Designing a minibinder against an aegerolysin type hemolysin

The starting design was a 64-residue minibinder that lay against a largely β-stranded face of an aegerolysin type hemolysin from Aspergillaceae. All structures and binding effects described here came from computation, not from measurement.

Target sequence: MKPTTICSFLLATGTALAMPAKRAEKPITISGLFASQIDQQGYITFKLNDPNYNDVTGANVIWHRPGSPLEGARTSDSAYYVQFPGGVNDISVFTLQLQRVNGTEKVSFTLNDNGSGHAPGTKWLCNTETGTQTVKKCHYDGDITL

Starting binder sequence: MKNSSGKLEVYIFAFRTEDGKILLKMVRTRDGEEDARRKFYRYLKENNIKLSSPKSLRFERTAV

Predicted starting complex, target first:
Amino acid sequence: MKPTTICSFLLATGTALAMPAKRAEKPITISGLFASQIDQQGYITFKLNDPNYNDVTGANVIWHRPGSPLEGARTSDSAYYVQFPGGVNDISVFTLQLQRVNGTEKVSFTLNDNGSGHAPGTKWLCNTETGTQTVKKCHYDGDITL
Amino acid sequence: MKNSSGKLEVYIFAFRTEDGKILLKMVRTRDGEEDARRKFYRYLKENNIKLSSPKSLRFERTAV
Repeated sequence: MKPTTICSFLLATGTALAMPAKRAEKPITISGLFASQIDQQGYITFKLNDPNYNDVTGANVIWHRPGSPLEGARTSDSAYYVQFPGGVNDISVFTLQLQRVNGTEKVSFTLNDNGSGHAPGTKWLCNTETGTQTVKKCHYDGDITL
Repeated sequence: MKNSSGKLEVYIFAFRTEDGKILLKMVRTRDGEEDARRKFYRYLKENNIKLSSPKSLRFERTAV
């Protein structure tokens, strides 16, 4: 009997179904994604480009742990809410959600440093600086296309 | 190159209060870092916030 049952079927099936590109919507790009956590507070900054609505804007959110927004819970153009549906107790792993203020559009992505970036392919890169207080800083290597 | 006049920038300050808390404050300006600092100190005054020392103020990041 042949040992052909294990990998070939699953890989070929999944790969073939995932390849067609959709041209109906323009992709949303998140760039310059950076977060820092200092004591009981954190912030995240990024640039958002949504060509479906000609939106190019920034996002700057400050929160109190474990994720209560203090400032900037909308993008600078006010077109999106910036939300943390699972909270942000640790910026090494969390989900960020963008929801249009005047619509039903919603996108989410999860940032995960995979244990301080040691896993291959990790793009959420975090570093902890120690001193008079602990400061964690993370950035995304490249852009996120949604 | 665009000058900072008229372009909106976001300044995020980190500071330590007299009671030892580390806090963050966002300040928006079209007039550069000096204006951001003036707005930040106005915020402290308006909210009766005392820094633990002048050195406890740090500029963390410029964003949009």

The binder's second strand made most of the contacts, running from Ile22, beside the target's Ile38, through Leu24 and Lys25 to Met26, beside the target's Glu71. On the first strand, Val10 and Ile12 rested against the target's Asn60 and Tyr43 respectively, and Arg16 hydrogen-bonded to its Gln133. On the third, Glu60 touched the target's Tyr43, while Arg58 sat near a like charge, the target's Lys137. Each design below was made by mutating the best binder so far, called the parent sequence, and was compared with it.

Design 1. The mutations were Leu24→Tyr and Arg61→His. Leu24 had lain against the target's Gln41, Gly42, Tyr43 and Ile62, with a backbone hydrogen bond to Gln41; Arg61 had no steady partner. For this variant, the predicted affinity held steady. Tyr24 reached the target's Ile38 and hydrogen-bonded to its Ser36, but Arg16 lost its bond to the target's Gln133, so gains and losses may have cancelled. The parent sequence stayed.

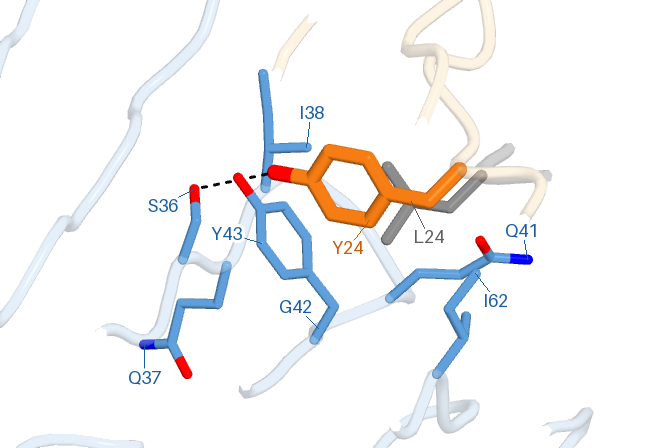
Leu24→Tyr, with the old side chain in gray, the new one in orange and target residues, including Ser36, Ile38 and Tyr43, in blue. Each close-up shows one of several predicted models, with close polar atoms joined by dashes; the text goes by what most predictions agree on, which may be fewer bonds.

Design 2. Leu24→Phe, made alone, replaced the same leucine with a ring lacking tyrosine's hydroxyl. With it applied, binding was predicted to be maintained. Phe24 kept the leucine's contacts and added the target's Ile38, while Leu23 settled against the target's Gln41. The site apparently had room for a ring, but the extra contact brought no clear gain, and the mutation was not kept.

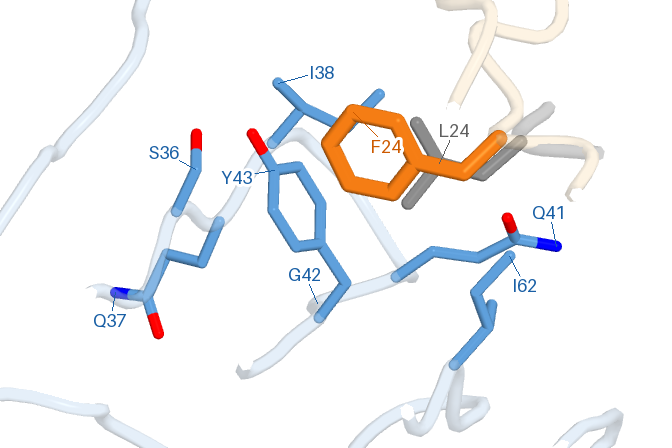
Leu24→Phe among the target's Ile38, Gln41, Tyr43 and Ile62.

Design 3. Leu23→Ser and Glu60→Val changed a residue that grazed the target's Gln41 and one that leaned on its Tyr43. The predicted outcome was a large loss of affinity. Both new side chains kept those contacts, but Lys25 no longer lay against the target's Glu71, and Met26 lost its backbone hydrogen bond to it. That loosening may explain the loss, though neither mutation could be blamed individually.

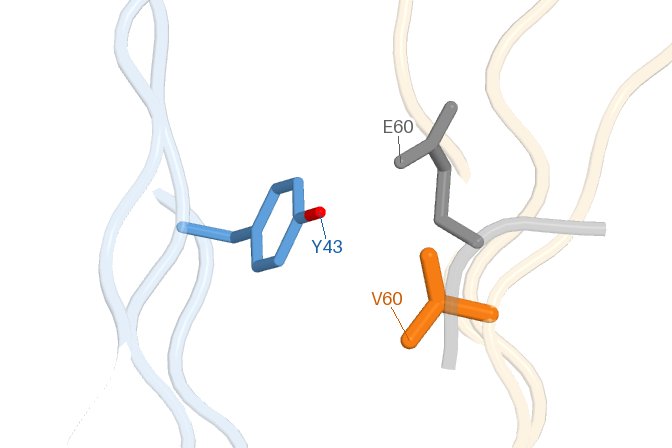
Glu60→Val beside the target's Tyr43, with the old binder laid onto the new pose.

Design 4. Lys25→His replaced a lysine that lay along the target's Glu71 and formed a salt bridge with it. The His25 form was predicted to grip the target far less tightly, and it could not be placed reliably. Histidine is shorter and mostly uncharged at neutral pH, so it probably could not sustain the ion pair.

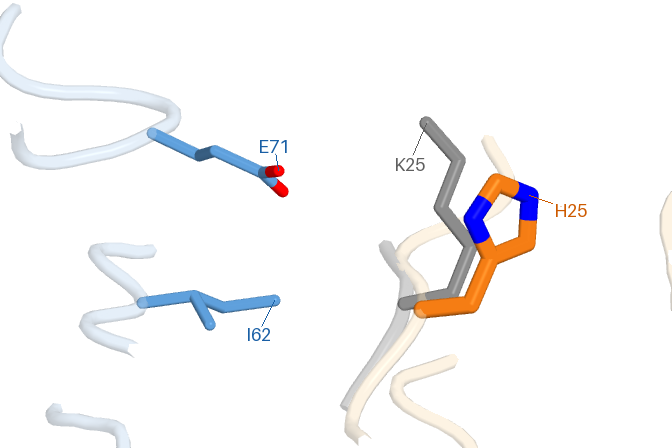
Lys25→His near the target's Ile62 and Glu71.

Design 5. Met26→Arg was combined with Arg61→Gly. Met26 had nestled among the target's Asn60, Ile62 and Glu71, whereas Arg61 had no lasting contact. For this variant, the computed affinity declined steeply, and no dependable binding geometry emerged. A charged group may have fitted poorly beside the target's Ile62, or glycine may have weakened the binder's third strand.

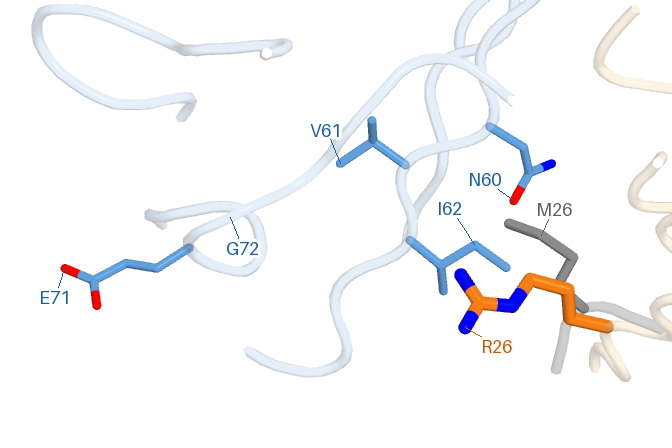
Met26→Arg beside the target's Asn60, Ile62 and Glu71.

Design 6. Leu24→Arg and Glu60→Leu altered two residues that both touched the target's Tyr43. With these applied, predicted binding was greatly reduced, and the binder's position became uncertain. Burying a charge between the target's Tyr43 and Ile62 would be costly, but the loss of Glu60 could also have mattered.

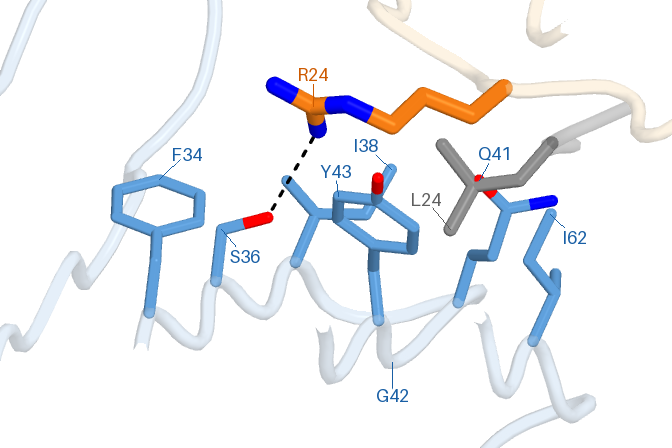
Leu24→Arg among the target's Gln41, Gly42, Tyr43 and Ile62.

Design 7. Met26→Phe put an aromatic ring where methionine had met the target's Asn60, Ile62 and Glu71. The predicted outcome was a severe loss of affinity, with no trustworthy complex to inspect. A rigid ring presumably could not follow the space that the flexible methionine had filled.

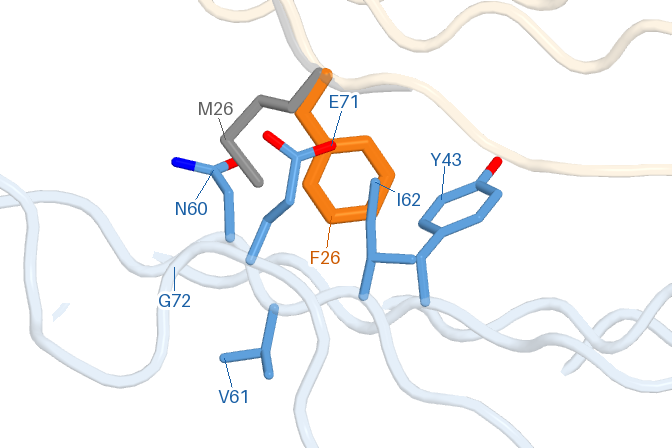
Met26→Phe near the target's Asn60, Ile62 and Glu71, with the variant laid onto the earlier design's pose.

Design 8. Met26→Ile offered the same three target residues an aliphatic side chain of about methionine's size. This form was predicted to hold the target much less tightly, and its placement was unreliable. Isoleucine branches next to the backbone and has less reach. Together with Phe26, it suggested that this site required a particular shape as well as hydrophobicity.

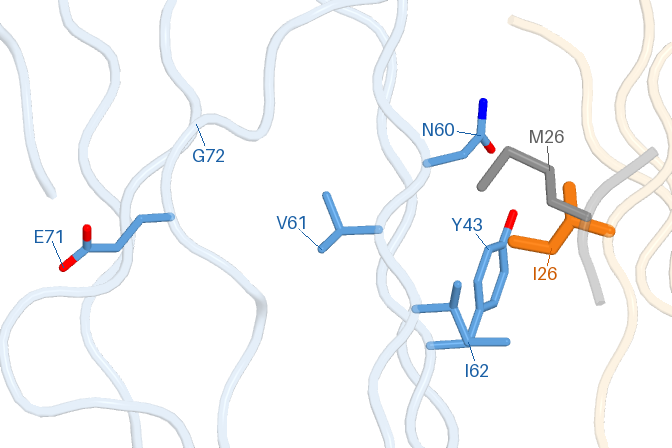
Met26→Ile beside the target's Asn60, Ile62 and Glu71.

Design 9. The mutations were Val10→Leu and Val64→Asn. Val10 had rested on the target's Asn60, and the C-terminal Val64 had brushed its Gly58, Asn60 and Ser76. For this variant, the predicted affinity fell sharply, and no clear binding mode was found. Crowding by leucine and the loss of a nonpolar terminal side chain were both plausible causes.

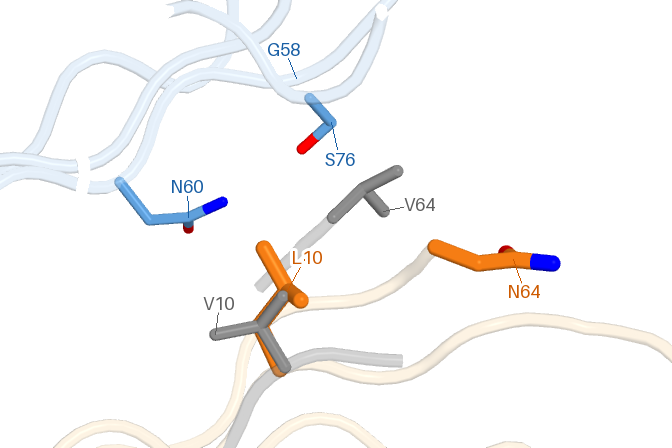
Val10→Leu and Val64→Asn near the target's Gly58, Asn60 and Ser76, with the variant laid onto the earlier design's pose.

Design 10. Leu24→Phe, in the patch around the target's Tyr43 and Ile62, was paired with Ala63→Gly, where alanine had only skimmed the target's Asn60. With both applied, binding was predicted to be enhanced. Phe24 extended to the target's Ser36 and Ile38, and Val64 now lay against its Phe46 and Lys47, although Arg16 lost its hydrogen bond. Since Phe24 alone had changed little, the gain probably required Gly63, by itself or with the ring; glycine's flexibility may have let the terminus settle. This design became the parent sequence.

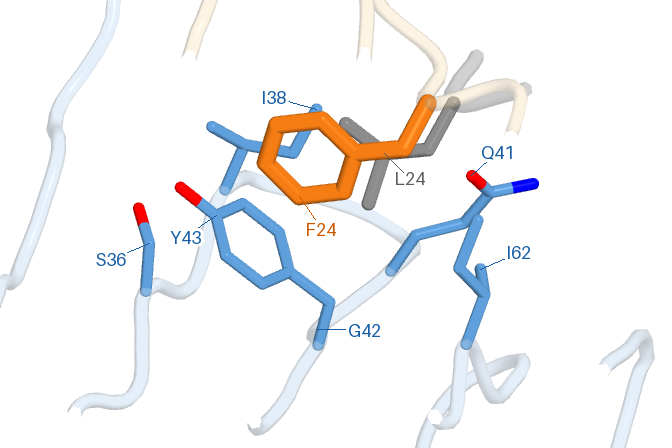
Leu24→Phe among the target's Ser36, Ile38, Tyr43 and Ile62.

Design 11. Met26→Ile was made in the new parent sequence, where methionine still touched the target's Asn60, Ile62 and Glu71. The predicted outcome was a large loss of affinity, again without a reliable complex. The improvement elsewhere had apparently not relaxed the need for a long, unbranched side chain here.

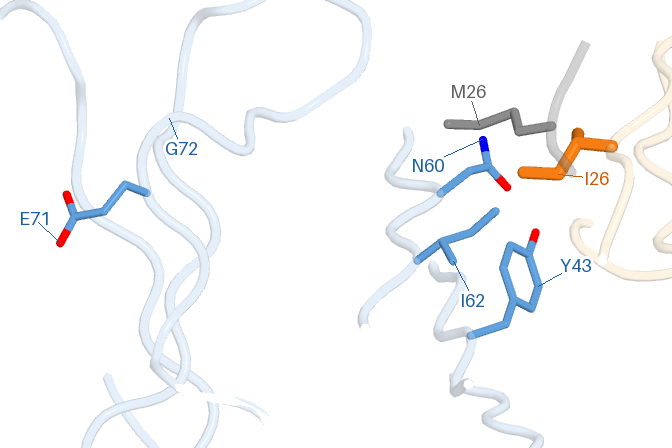
Met26→Ile near the target's Tyr43, Asn60, Ile62 and Glu71.

Design 12. Leu23→Val shortened a side chain that now rested against the target's Gln41. The Val23 form was expected to grip the target about as tightly. Valine made only slight contact with Gln41, and Ile22 gained a backbone hydrogen bond to the target's Asp39, while Phe24 drew away from the target's Ser36 and Glu60 from its Tyr43. Leucine's contact thus seemed dispensable, but the parent sequence was unchanged.

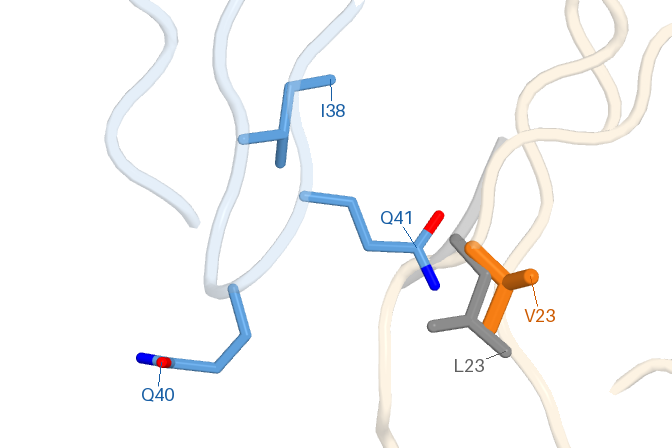
Leu23→Val near the target's Ile38, Gln40 and Gln41.

Design 13. Phe24→Val and Val64→Gln changed the ring that spanned the target's Ser36, Ile38, Tyr43 and Ile62, and the valine that touched its Phe46, Lys47 and Gly58. For this variant, the computed affinity dropped greatly, and the binder had no well-defined position. Both mutations gave up nonpolar surface, so either could have been responsible.

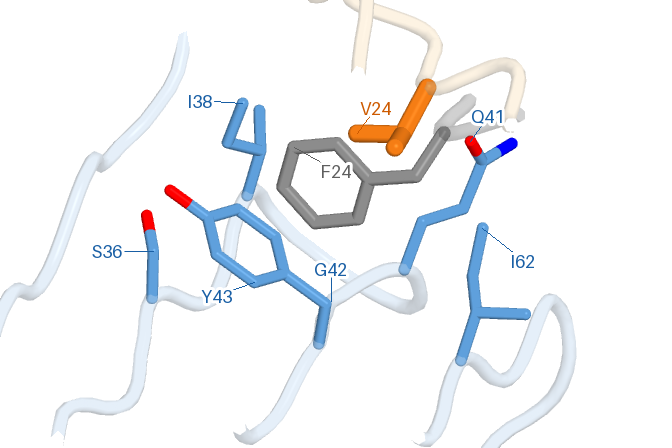
Phe24→Val among the target's Ser36, Ile38, Tyr43 and Ile62.

Design 14. Val64→Ile added one carbon to the terminal residue, which lay against the target's Phe46, Lys47 and Gly58 and made a backbone hydrogen bond to its Asn60. With it applied, predicted binding was enhanced. Ile64 exchanged the target's Phe46 for Thr57 and added a backbone hydrogen bond to its Ser76, while Arg61 gained a hydrogen bond to the target's Thr45. The larger side chain probably seated this whole end of the binder better. The mutation was carried into the parent sequence.

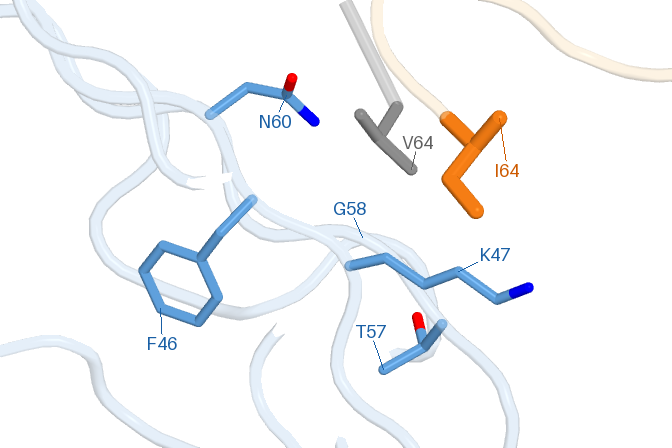
Val64→Ile beside the target's Lys47, Thr57, Gly58 and Asn60.

Design 15. Arg61→Tyr replaced an arginine that now stretched across the target's Phe34 and Tyr43 and hydrogen-bonded to its Thr45. The predicted outcome was a major loss of affinity. Tyr61 touched Tyr43 and Thr45 but lost both Phe34 and the hydrogen bond, and Ile64 lost its bond to the target's Ser76. A ring apparently could not reproduce arginine's flexible reach and polar tip.

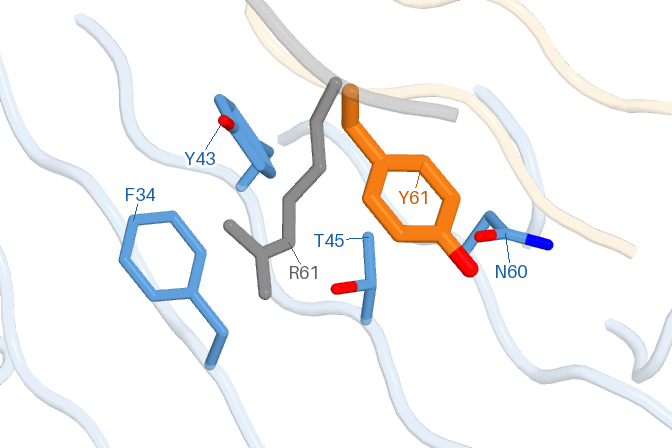
Arg61→Tyr near the target's Phe34, Tyr43 and Thr45.

Design 16. Arg61→Asn put a short polar side chain opposite the same target residues, Phe34, Tyr43 and Thr45. This form was predicted to grip the target less tightly. Asn61 found no steady partner, probably for lack of length. The binder shifted, and Ile64 lost the target's Thr57 and its bond to Asn60; new contacts, such as Ile12 with the target's Ile62, may have softened the loss.

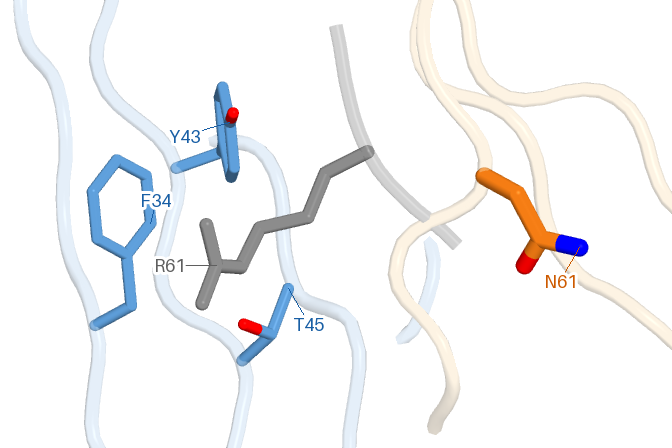
Arg61→Asn near the target's Phe34, Tyr43 and Thr45.

Design 17. Arg61→Ile was combined with Gly63→Glu, changing the hydrogen-bond partner of the target's Thr45 and a glycine that grazed its Asn60. For this variant, the predicted affinity declined sharply. Ile61 made no lasting contact, Glu63 only brushed the target's Lys47 and Gly58, and Ile64 left the target's Lys47, Thr57 and Gly58. Arg58 also approached the target's like-charged Lys137. Either mutation could have unseated the terminus.

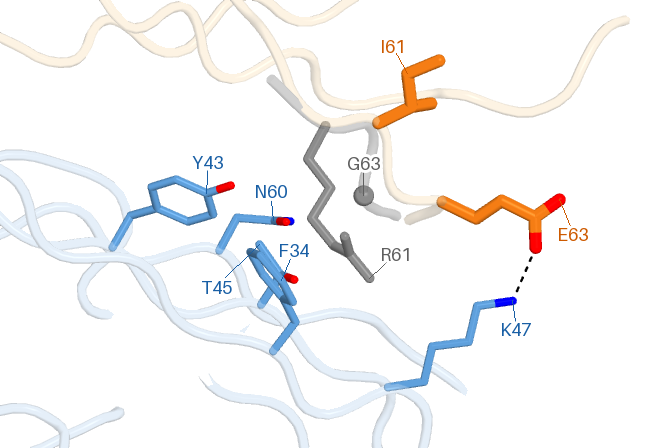
Arg61→Ile and Gly63→Glu near the target's Phe34, Tyr43, Thr45 and Lys47.

Design 18. Lys25→Arg and Arg61→Lys swapped the basic residues facing the target's Glu71 and Thr45 respectively. With these applied, binding was predicted to be much reduced, and the complex could not be modelled with confidence. Both charges had been preserved, so side-chain geometry probably mattered at one or both positions.

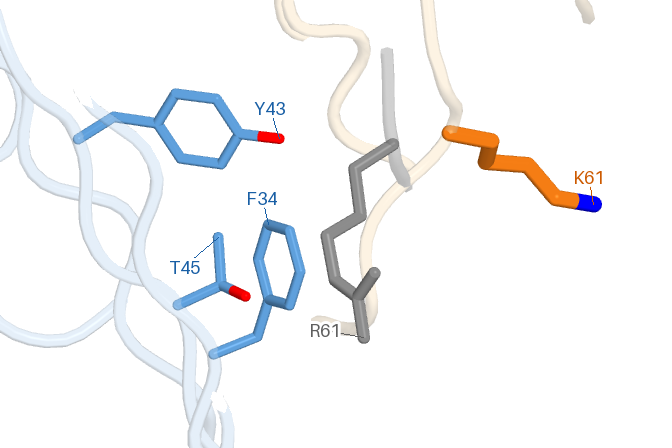
Arg61→Lys near the target's Phe34, Tyr43 and Thr45.

Design 19. Phe24→Ile replaced the ring that covered the target's Ser36, Ile38, Gln41, Gly42, Tyr43 and Ile62. The predicted outcome was a large loss of affinity. Ile24 no longer reached Ser36 or Ile38, and the hydrogen bonds from Met26 to the target's Glu71 and from Arg61 to its Thr45 disappeared. Leucine had been roughly equal to phenylalanine in the starting design, so branching next to the backbone was a likelier cause than size alone.

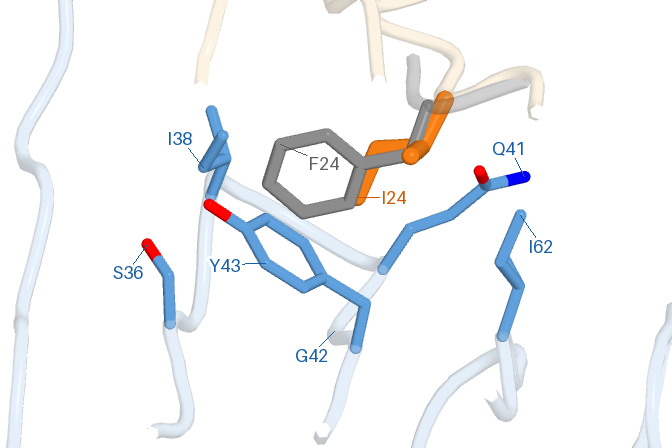
Phe24→Ile among the target's Ser36, Ile38, Tyr43 and Ile62.

The best binder overall was design 14, which carried Leu24→Phe, Ala63→Gly and Val64→Ile. It was predicted to bind far better than the starting design, and its interface was modelled with confidence.

Final binder sequence: MKNSSGKLEVYIFAFRTEDGKILFKMVRTRDGEEDARRKFYRYLKENNIKLSSPKSLRFERTGI

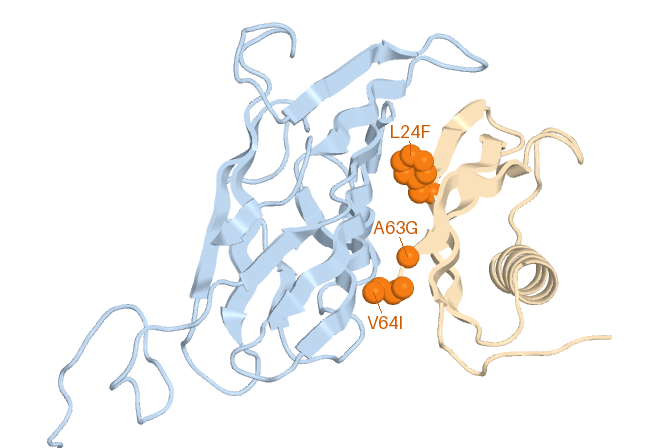
The whole final complex, with the target in pale blue, the binder in pale orange and the side chains that differ from the start as orange spheres.

Against this target, the predictions favored a second strand held by backbone hydrogen bonds to the target's Gln41 and Glu71. Binder position 24 suited a large, uncharged side chain over the target's Tyr43 and Ile62, with phenylalanine in the best design and leucine or tyrosine tolerated earlier. Position 25 favored lysine, paired with the target's Glu71, and position 26 favored slender, flexible methionine. Position 23 accepted either leucine or valine.

At the C-terminal end, the predictions favored Gly63 followed by Ile64, lying against the target's Lys47, Thr57 and Gly58. Once that end was seated, position 61 needed arginine to cross the target's Phe34 and Tyr43 and bond to its Thr45. They argued against β-branching at 24 or 26, a ring at 26, histidine at 25, and aromatic or short replacements for the engaged Arg61. Arginine at 24 or 26, polar residues at 64, glutamate at 63 and replacements for Val10 or Glu60 also fared badly, but only alongside other mutations, so those warnings were less certain.